# Tuning an antibody Fv against a DUF2442 domain-containing protein

The target, a DUF2442 domain-containing protein from Pseudomonadota: MYWDVKQVEVKDVHKLFVIFEDGKAGMFNLSPYLDFGVFKELQNNAYFKQVSIEHGAVTWPHGQDIAPETLYAETINQ

The starting Fv: VH: QVQLQQSGAELMKPGASVKISCKATGYTFITNRMEWVKQRPGHGLEWIGEIRRYSGVAHYNEKFKGKATFTADKSSNTAYMQLSSLTSEDSAVYYCARLILYRGRLIIYWGQGTSVTVSS VL: DIKMTQSPSSMYASLGERVTITCKASQDLDAYINWFQQKPGKSPKTLIYRNSDLADGVPSRFSGSGSGQDYSLTISSLEYEDMGIYYCLQHDDYLWTFGSGTKLEIK

Predicted complex (target, then binder):
Amino acid sequence: MYWDVKQVEVKDVHKLFVIFEDGKAGMFNLSPYLDFGVFKELQNNAYFKQVSIEHGAVTWPHGQDIAPETLYAETINQ
Amino acid sequence: QVQLQQSGAELMKPGASVKISCKATGYTFITNRMEWVKQRPGHGLEWIGEIRRYSGVAHYNEKFKGKATFTADKSSNTAYMQLSSLTSEDSAVYYCARLILYRGRLIIYWGQGTSVTVSS
Amino acid sequence: DIKMTQSPSSMYASLGERVTITCKASQDLDAYINWFQQKPGKSPKTLIYRNSDLADGVPSRFSGSGSGQDYSLTISSLEYEDMGIYYCLQHDDYLWTFGSGTKLEIK
């Protein structure tokens, strides 16, 4: 899908730089996600930096993920 | 506009099985958690469990193991909960719920509910 | 499992009265608690998320507070439209636990 994530990089505290399969690229702010306990581990910077891509989605080792279409819609182009 | 549209009311016989659907409409949101909640009159809200899209792992409240089974169809944006071996204790309203991003906040968004009535 | 003890189970209150509903958790929630209102025949509606943050469109007479194991929802001045059932939810872990509910009626 055009919203699949191709590359992800940690750029700042709770901010990701992402590149999508269609070439869209920009910054995403994860701060709203920290309001829920399932995402509380992301407050730890060492854990946050373990971000990866699984099946086109941004993912962390303990099963947290962000829906690619949400990430695509909310990423601010640079 | 995002909505979680659940399937219609079900009138069931004891011992049967029922499958409840929950479809996202208006915009495709696929979050990592899809929640199911039971509500009986006088018993409040009970969490049945969740399924995580990324891993495909389902986690059930121990009370509902063997009763509820979760599945999902990504191509139709539809989640399912099957309830097996129905009894009168299964008569309830069942909600699906999802975490969605709305106006910069991560919130719990609820389906409209599905009434299941198990007649004697 | 985190147990949630909600009280009272039901109450009657007068218009304009200050109403307080409490939830006690079996362990520290670190403020990972939400509050919901449910009207007859409707789905639950979020009032308060993350202990004290008011949801969009919710009147300012609603507030949430607490820490550790002890949390409360307050309606500063009861309005007729506030009748319904109120629930707390802990979401500190992936296992959700609801309070048993408080039915609020106006006398």
């Amino acid at each position: 899908m055009y919203w699949d994530v191709k590359q992800v990089e940690v750029k700042d505290v709770h901010k990701l730089f992402v590149i999508f399969e269609d070439g869209k690229a920009g910054m995403f702010n994860l701060s709203p996600y920290l309001d829920f306990g399932v995402f509380k581990e992301l407050q730890n910077n060492a854990y946050f930096k373990q971000v990866s891509i699984e099946h086109g989605a941004v993912t962390w080792p303990h099963g947290q993920d962000i829906a690619p279409e949400t990430l695509y819609a909310e990423t601010i182009n640079q | 506009q995002v909505q979680l549209q659940q399937s219609g009311a079900e009138l069931m016989k004891p011992g049967a099985s029922v499958k409840i659907s929950c479809k996202a409409t208006g915009y495709t949101f696929i979050t990592n958690r899809m929640e199911w909640v039971k509500q009986r009159p006088g018993h409040g809200l009970e969490w049945i469990g969740e399924i995580r899209r990324y891993s495909g792992v389902a986690h059930y409240n121990e009370k509902f193991k063997g009763k509820a089974t979760f599945t999902a169809d990504k191509s139709s944006n539809t989640a399912y909960m099957q309830l097996s071996s129905l009894t009168s204790e299964d008569s309830a309203v069942y909600y699906c719920a999802r975490l969605i991003l709305y106006r910069g906040r991560l919130i719990i968004y609820w389906g409209q509910g599905t009434s299941v009535t198990v007649s004697s | 499992d985190i147990k949630m003890t909600q009280s009272p189970s039901s109450m009657y209150a007068s218009l304009g009265e200050r109403v307080t509903i409490t939830c006690k958790a079996s362990q520290d929630l670190d403020a990972y608690i939400n509050w919901f209102q449910q009207k007859p025949g409707k789905s639950p509606k979020t009032l308060i998320y993350r202990n004290s943050d008011l949801a969009d469109g919710v009147p300012s007479r609603f507030s949430g507070s607490g820490s550790g194991q002890d949390y409360s929802l307050t309606i500063s001045s009861l309005e007729y439209e506030d009748m319904g059932i109120y629930y707390c939810l802990q979401h500190d872990d992936y296992l959700w636990t609801f309070g048993s509910g408080t039915k609020l009626e106006i006398k």

Binder residues are marked HC (heavy chain) or LC (light chain), and unmarked residues are the target's. Numbering is sequential along each chain.

One side of the site presents aromatic Tyr33, Phe36 and Phe39, bordered by Asp35 and Lys40. The other runs from His55 through a loop containing Asp65 to a helix bearing Glu69 and Glu74. All structures and binding effects here are computed, and none is measured.

## Candidate 1: HC N32S+L101A

HC Asn32 hydrogen-bonds to Asp65 through its backbone, and HC Leu101 rests against Tyr33 and Glu74. Does shrinking both leave predicted binding better or worse than that of the parent sequence, the best design so far?

Result: Worse. No reliable pose emerges. Lost hydrophobic contact may contribute, but the two effects cannot be separated.

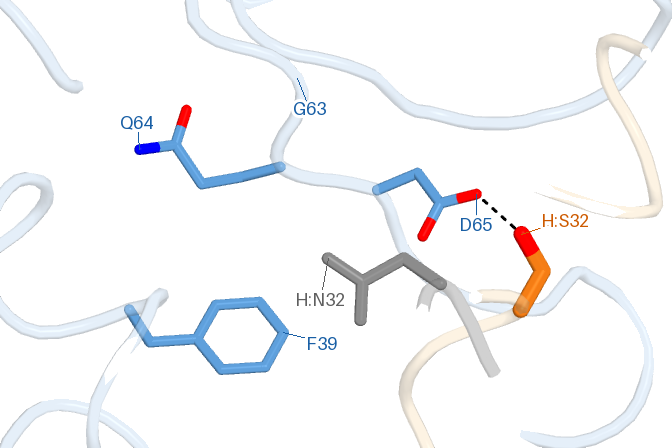
HC N32S near Gly63 and Asp65, with the old side chain gray, the new one orange and target residues blue. Dashes in these pictures mark polar contacts in a single prediction; the description keeps to bonds found in a majority of the models.

## Candidate 2: HC T28K + LC D92G

HC Thr28 touches Glu69, while LC Asp92 holds Lys40 by a salt bridge and a backbone hydrogen bond. Do these substitutions make the binder stick better?

Result: Yes, predicted binding improves, and this becomes the parent sequence. LC Gly92 keeps only the backbone bond, and HC Lys28 grazes Thr70. The HC Tyr27 backbone now bonds to Thr70, and HC Arg52 meets Gly63. The more positive net charge may suit this acidic site.

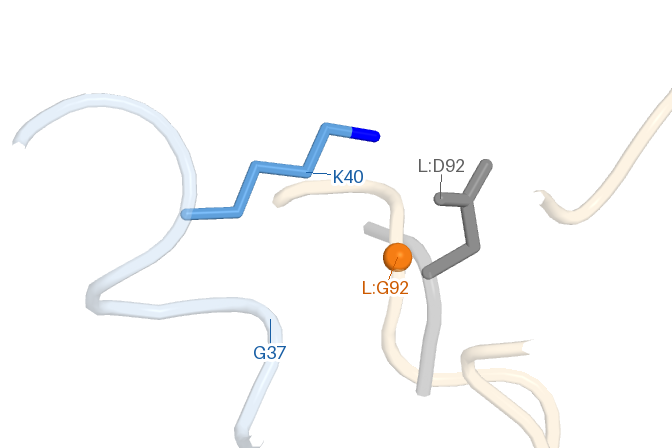
LC D92G beside Gly37 and Lys40.

## Candidate 3: HC Y27D+R52G

HC Tyr27 lies against Glu69 and Ala73, and HC Arg52 hydrogen-bonds to the Gly63 backbone. Would you keep this candidate or drop it?

Result: Drop it; predicted binding suffers. HC Asp27 retains just the backbone bond to Thr70, and HC Gly52 makes no lasting contact. Although HC Arg33 takes over the Gly63 bond, that apparently cannot replace the lost packing.

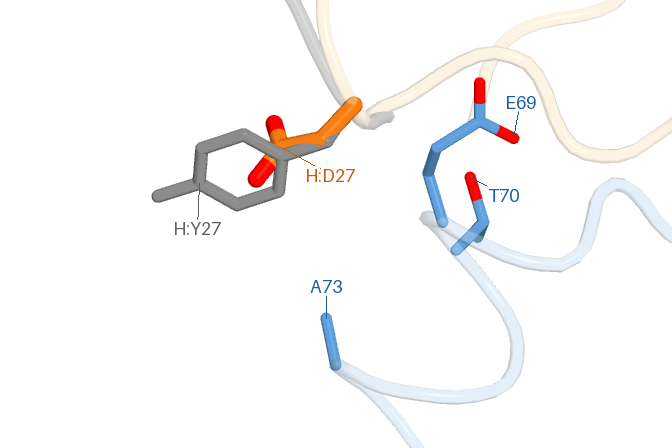
HC Y27D beside Glu69, Thr70 and Ala73.

## Candidate 4: LC Y32K

LC Tyr32, in CDR-L1, spans Asp35, Phe36, Gly37 and Lys40 and hydrogen-bonds to Gln43. Is lysine likely to strengthen binding?

Result: No, it is predicted to weaken binding greatly, leaving no dependable pose. Lysine probably cannot cover the surface a flat ring does, and Lys40 may repel it.

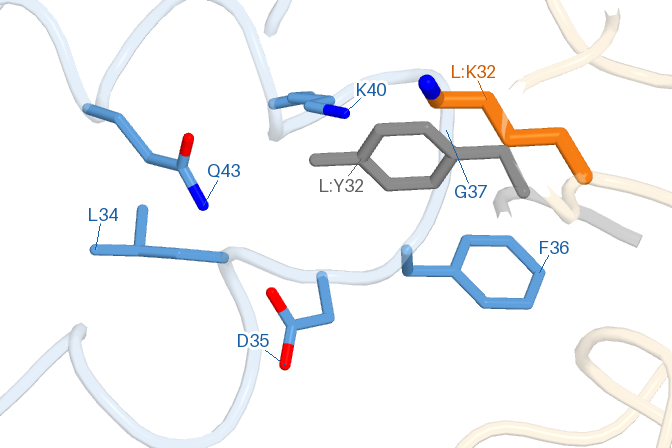
LC Y32K among Asp35, Phe36, Lys40 and Gln43.

## Candidate 5: HC N32L+Y54K

HC Asn32 touches Ala67 and bonds to Asp65 through both backbone and side chain. HC Tyr54 leans on His55 and Pro68. Is binding gained or reduced?

Result: Sharply reduced in the prediction, with the pose uncertain. Leucine cannot make the side-chain hydrogen bond, and lysine puts a charge beside nonpolar Pro68. Either could be responsible.

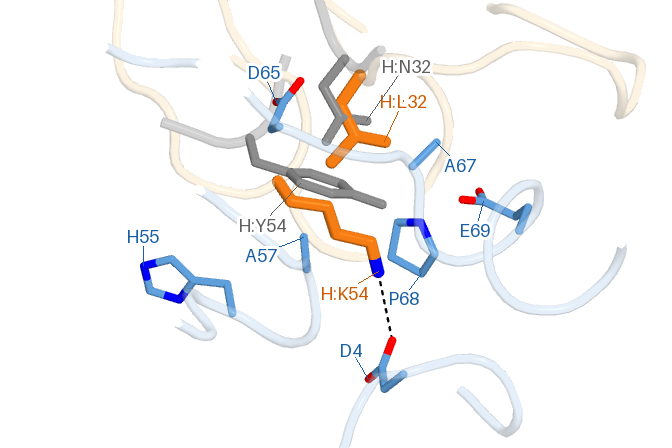
HC N32L+Y54K near His55, Asp65, Ala67 and Pro68.

## Candidate 6: HC L106R + LC H91Y

HC Leu106, in CDR-H3, nestles among Tyr33, Phe36 and Phe39. LC His91 touches Phe36 and bonds to the Gly37 backbone. True or false: this candidate and the parent sequence bind about equally?

Result: False; the candidate is predicted to bind far worse and cannot be placed reliably. Burying a charge among the rings is probably costly, and the larger tyrosine may crowd Gly37.

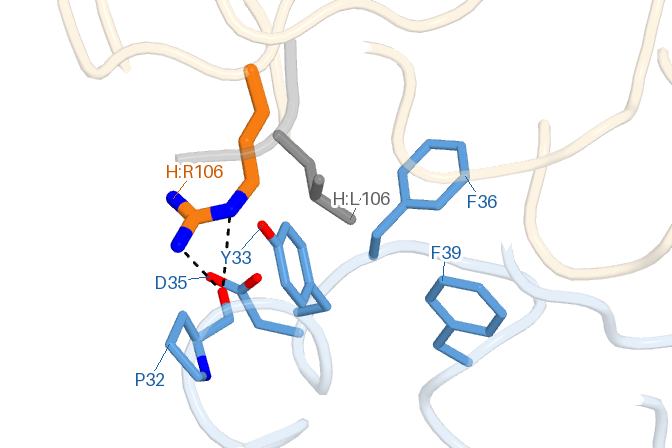
HC L106R beside Tyr33, Phe36 and Phe39.

## Candidate 7: LC R50Y+G92D

LC Arg50 forms a salt bridge with Asp35. LC Gly92, whose backbone bonds to Lys40, returns to aspartate. Is predicted binding better or worse?

Result: Far worse, with no settled pose. The starting design accommodates LC Asp92, so suspicion falls on removing the charge facing Asp35, though the reversion may contribute.

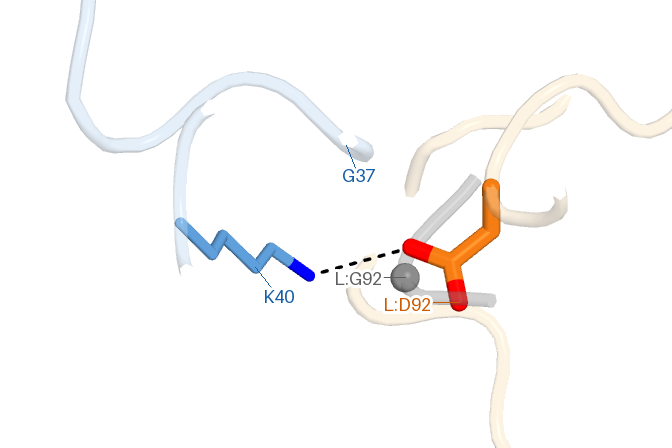
LC G92D beside Gly37 and Lys40.

## Candidate 8: HC I30E + LC R50Y

HC Ile30 contacts Phe39 and pairs backbone to backbone with Ala67, while LC Arg50 engages Asp35. Does replacing them help the binder stick?

Result: No, predicted binding is much worse, and the pose is unresolved. LC R50Y is again suspect, but glutamate against nonpolar Phe39 could also be costly.

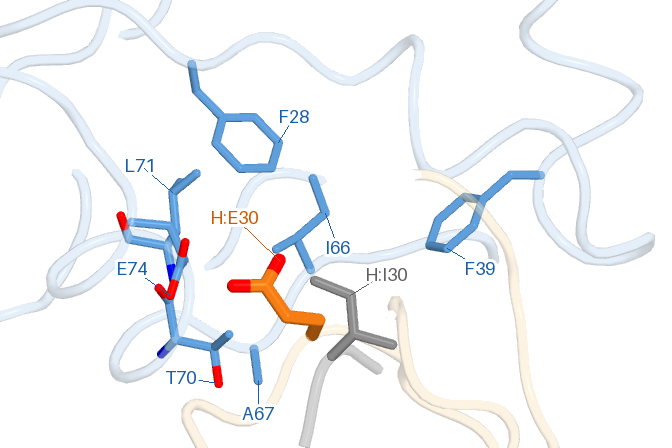
HC I30E, laid onto the earlier design's pose, near Phe39, Ile66 and Ala67.

## Candidate 9: HC L106K + LC Y94F

HC Leu106 sits in the target's aromatic cluster, whereas LC Tyr94 only brushes His62. Would you keep or drop this pair?

Result: Drop it; predicted binding suffers badly, and no convincing pose forms. Removing a peripheral hydroxyl seems mild, so charge among the aromatics is the likelier cause, echoing HC L106R.

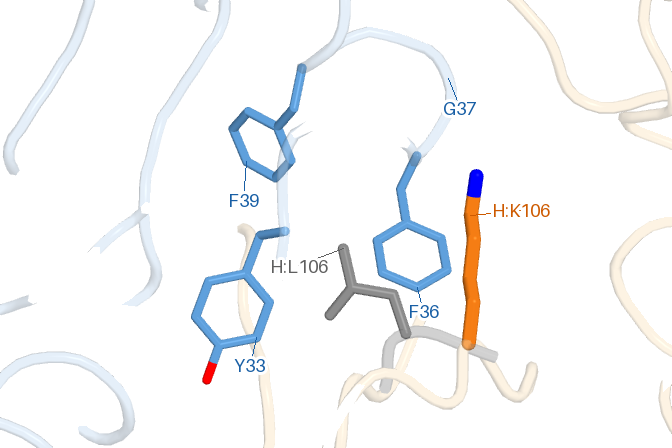
HC L106K beside Tyr33, Phe36 and Phe39.

## Candidate 10: HC N32V + LC Y32E

HC Asn32 bonds to Asp65, and LC Tyr32 covers Asp35, Phe36, Gly37 and Lys40. Are these substitutions likely to strengthen binding?

Result: No, computed binding is far weaker. HC Val32 loses the side-chain bond to Asp65. LC Glu32 gains a salt bridge to Lys40 and a bond to Gly37, but LC His91 loses its own Gly37 bond and HC Ile108 leaves Phe36. The new ion pair apparently cannot offset these losses.

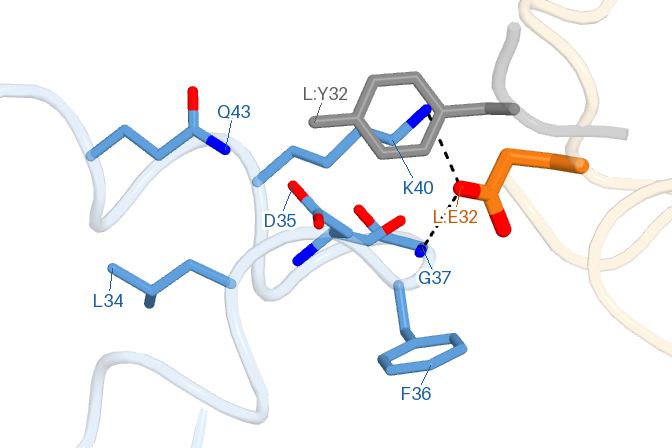
LC Y32E near Phe36, Gly37 and Lys40.

## Candidate 11: HC N32T

HC Asn32, in CDR-H1, bonds to Asp65 and lies against Ala67. Is binding gained or reduced with threonine?

Result: Gained, in the prediction, and this becomes the parent sequence. Threonine preserves those contacts, its hydroxyl replacing the amide, and its compact branched shape may fit the loop better. Elsewhere, HC Tyr54 reaches Ala57 and framework HC Lys74 bonds to the His55 backbone, while the light chain loses its Gln43 bond and Asp35 salt bridge.

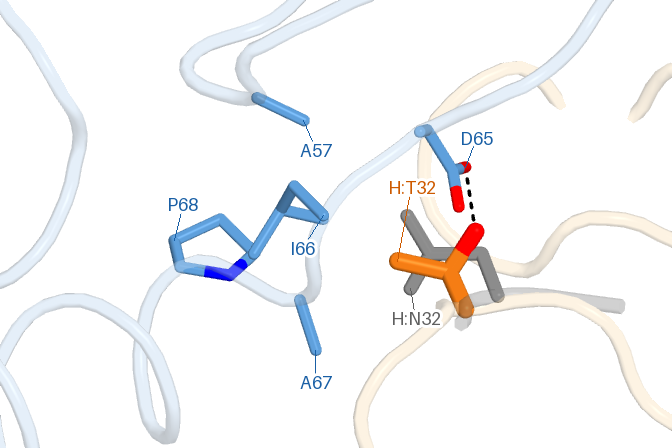
HC N32T beside Asp65, Ala67 and Pro68.

## Candidate 12: HC R52L

HC Arg52, in CDR-H2, rests on Gly63 and bonds to its backbone. True or false: leucine here binds about equally well?

Result: False; predicted binding is far worse. Leucine still touches Gly63 but loses the hydrogen bond. The pose shifts, breaking the links from HC Lys28 to Glu74, HC Lys74 to His55 and HC Leu106 to Tyr33. Arginine probably helps fix the binder's orientation.

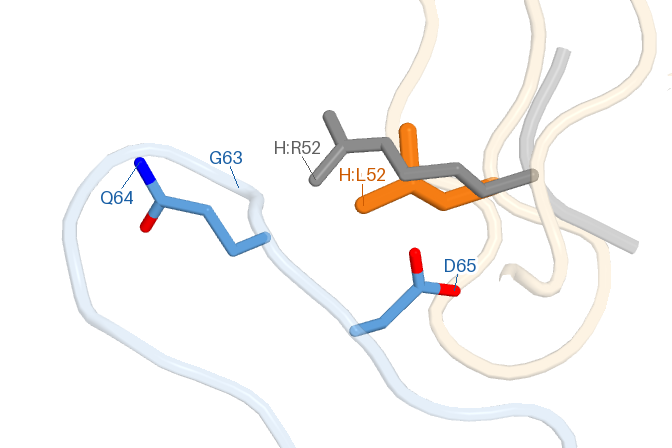
HC R52L beside Gly63, Gln64 and Asp65.

## Candidate 13: HC T32V + LC G92Y

The HC Thr32 hydroxyl bonds to Asp65, and the LC Gly92 backbone bonds to Lys40. Does this candidate bind better or worse than the parent sequence?

Result: Far worse, as modelled, even though LC Tyr92 adds contact with Lys40. Valine matches threonine's shape but loses the side-chain bond to Asp65. That is a plausible cause, although tyrosine's bulk may also matter.

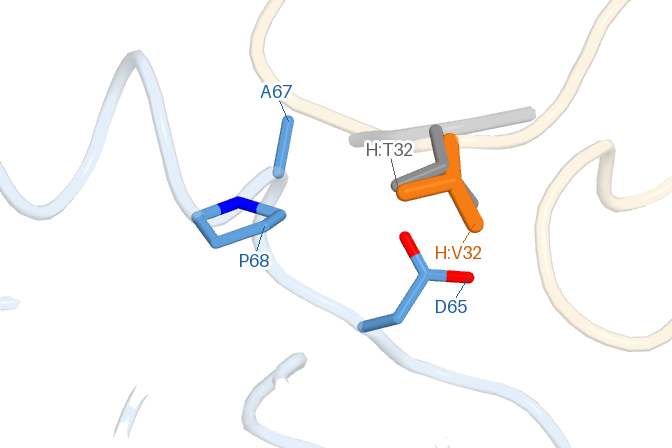
HC T32V beside Asp65, Ala67 and Pro68.

## Candidate 14: HC T31H + LC Y32Q

HC Thr31 hydrogen-bonds to Asp65, and LC Tyr32 lies across Phe36 and its neighbors. Do these substitutions improve the binder's grip?

Result: No, predicted binding is much worse. HC His31 trades Asp65 for Phe39, LC Gln32 has no stable contact, and HC Tyr27 lets go of Glu69, Thr70 and Ala73. New light-chain links to Lys40 and His62 seem too little to compensate.

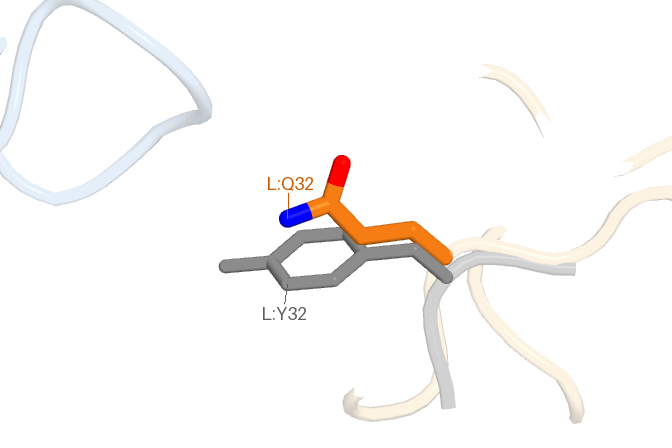
LC Y32Q, with the old binder laid onto the new pose and no target residue close enough to draw.

## Candidate 15: HC Y27F+Y54M

HC Tyr27 touches Trp3, Glu69 and Ala73. HC Tyr54 bonds to Trp3 and covers His55, Gly56, Ala57 and Pro68. Would you keep this candidate or drop it?

Result: Keep it; predicted binding improves, and both substitutions carry forward. HC Phe27 retains the old contacts, while HC Met54 keeps His55, Ala57 and Pro68. No new contact explains the gain; perhaps these positions are easier to bury without hydroxyls.

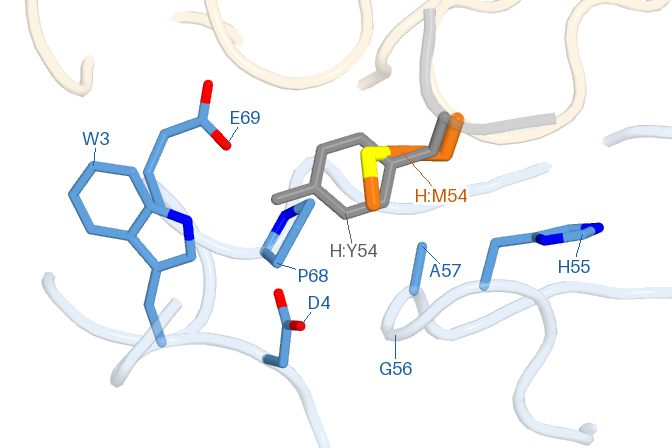
HC Y54M near Trp3, His55, Ala57 and Pro68.

## Candidate 16: HC L101K+L106W

HC Leu101 contacts Tyr33 and Glu74, and HC Leu106 contacts Tyr33, Phe36 and Phe39. Is this pair likely to strengthen binding?

Result: No, it is expected to weaken it. HC Lys101 keeps Tyr33 but loses Glu74 despite their opposite charges. HC Trp106 misses Phe39, and HC Ile108 leaves Phe36, suggesting that tryptophan is too bulky here.

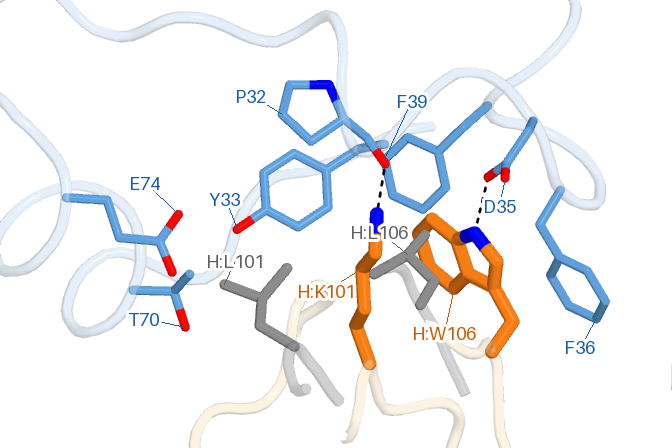
HC L101K+L106W near Tyr33, Phe36, Phe39 and Glu74.

## What this target wants from a binder

The best design carries HC Y27F+T28K+N32T+Y54M and LC D92G, and is predicted to bind far better than the start, in a well-defined pose.

Its sequence: VH: QVQLQQSGAELMKPGASVKISCKATGFKFITTRMEWVKQRPGHGLEWIGEIRRMSGVAHYNEKFKGKATFTADKSSNTAYMQLSSLTSEDSAVYYCARLILYRGRLIIYWGQGTSVTVSS VL: DIKMTQSPSSMYASLGERVTITCKASQDLDAYINWFQQKPGKSPKTLIYRNSDLADGVPSRFSGSGSGQDYSLTISSLEYEDMGIYYCLQHGDYLWTFGSGTKLEIK

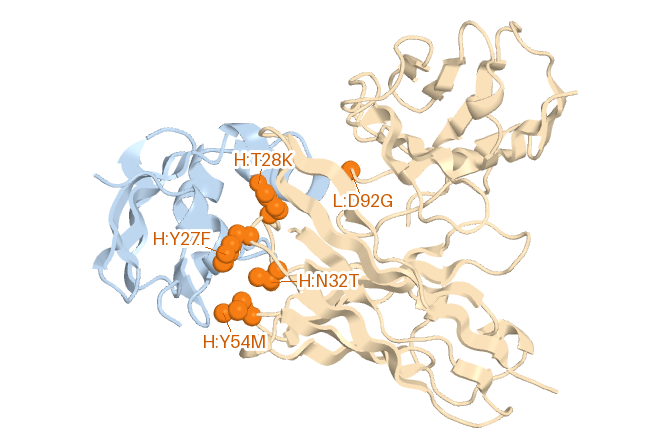
The final complex, target pale blue and binder pale orange, with side chains that differ from the start as orange spheres.

Around Tyr33, Phe36 and Phe39, the predictions favor medium-sized hydrophobic side chains: HC Ile30, HC Leu99, HC Leu101, HC Leu106 and HC Ile108. At the edge they favor aromatic LC Tyr32, LC His91 bonding to Gly37, positive LC Arg50 facing Asp35, and small LC Gly92 beside Lys40.

Along the Asp65 loop they favor hydrogen-bond donors, with HC Thr32 at Asp65 and HC Arg52 at Gly63, flanked by nonpolar HC Phe27 and HC Met54. The evidence is firmest for HC Thr32, HC Arg52 and LC Tyr32, whose positions are tested singly.

The predictions argue against adding charge or bulk at the aromatic cluster, removing those donors, or trading the LC Tyr32 ring for a flexible polar side chain, even one that gains a salt bridge.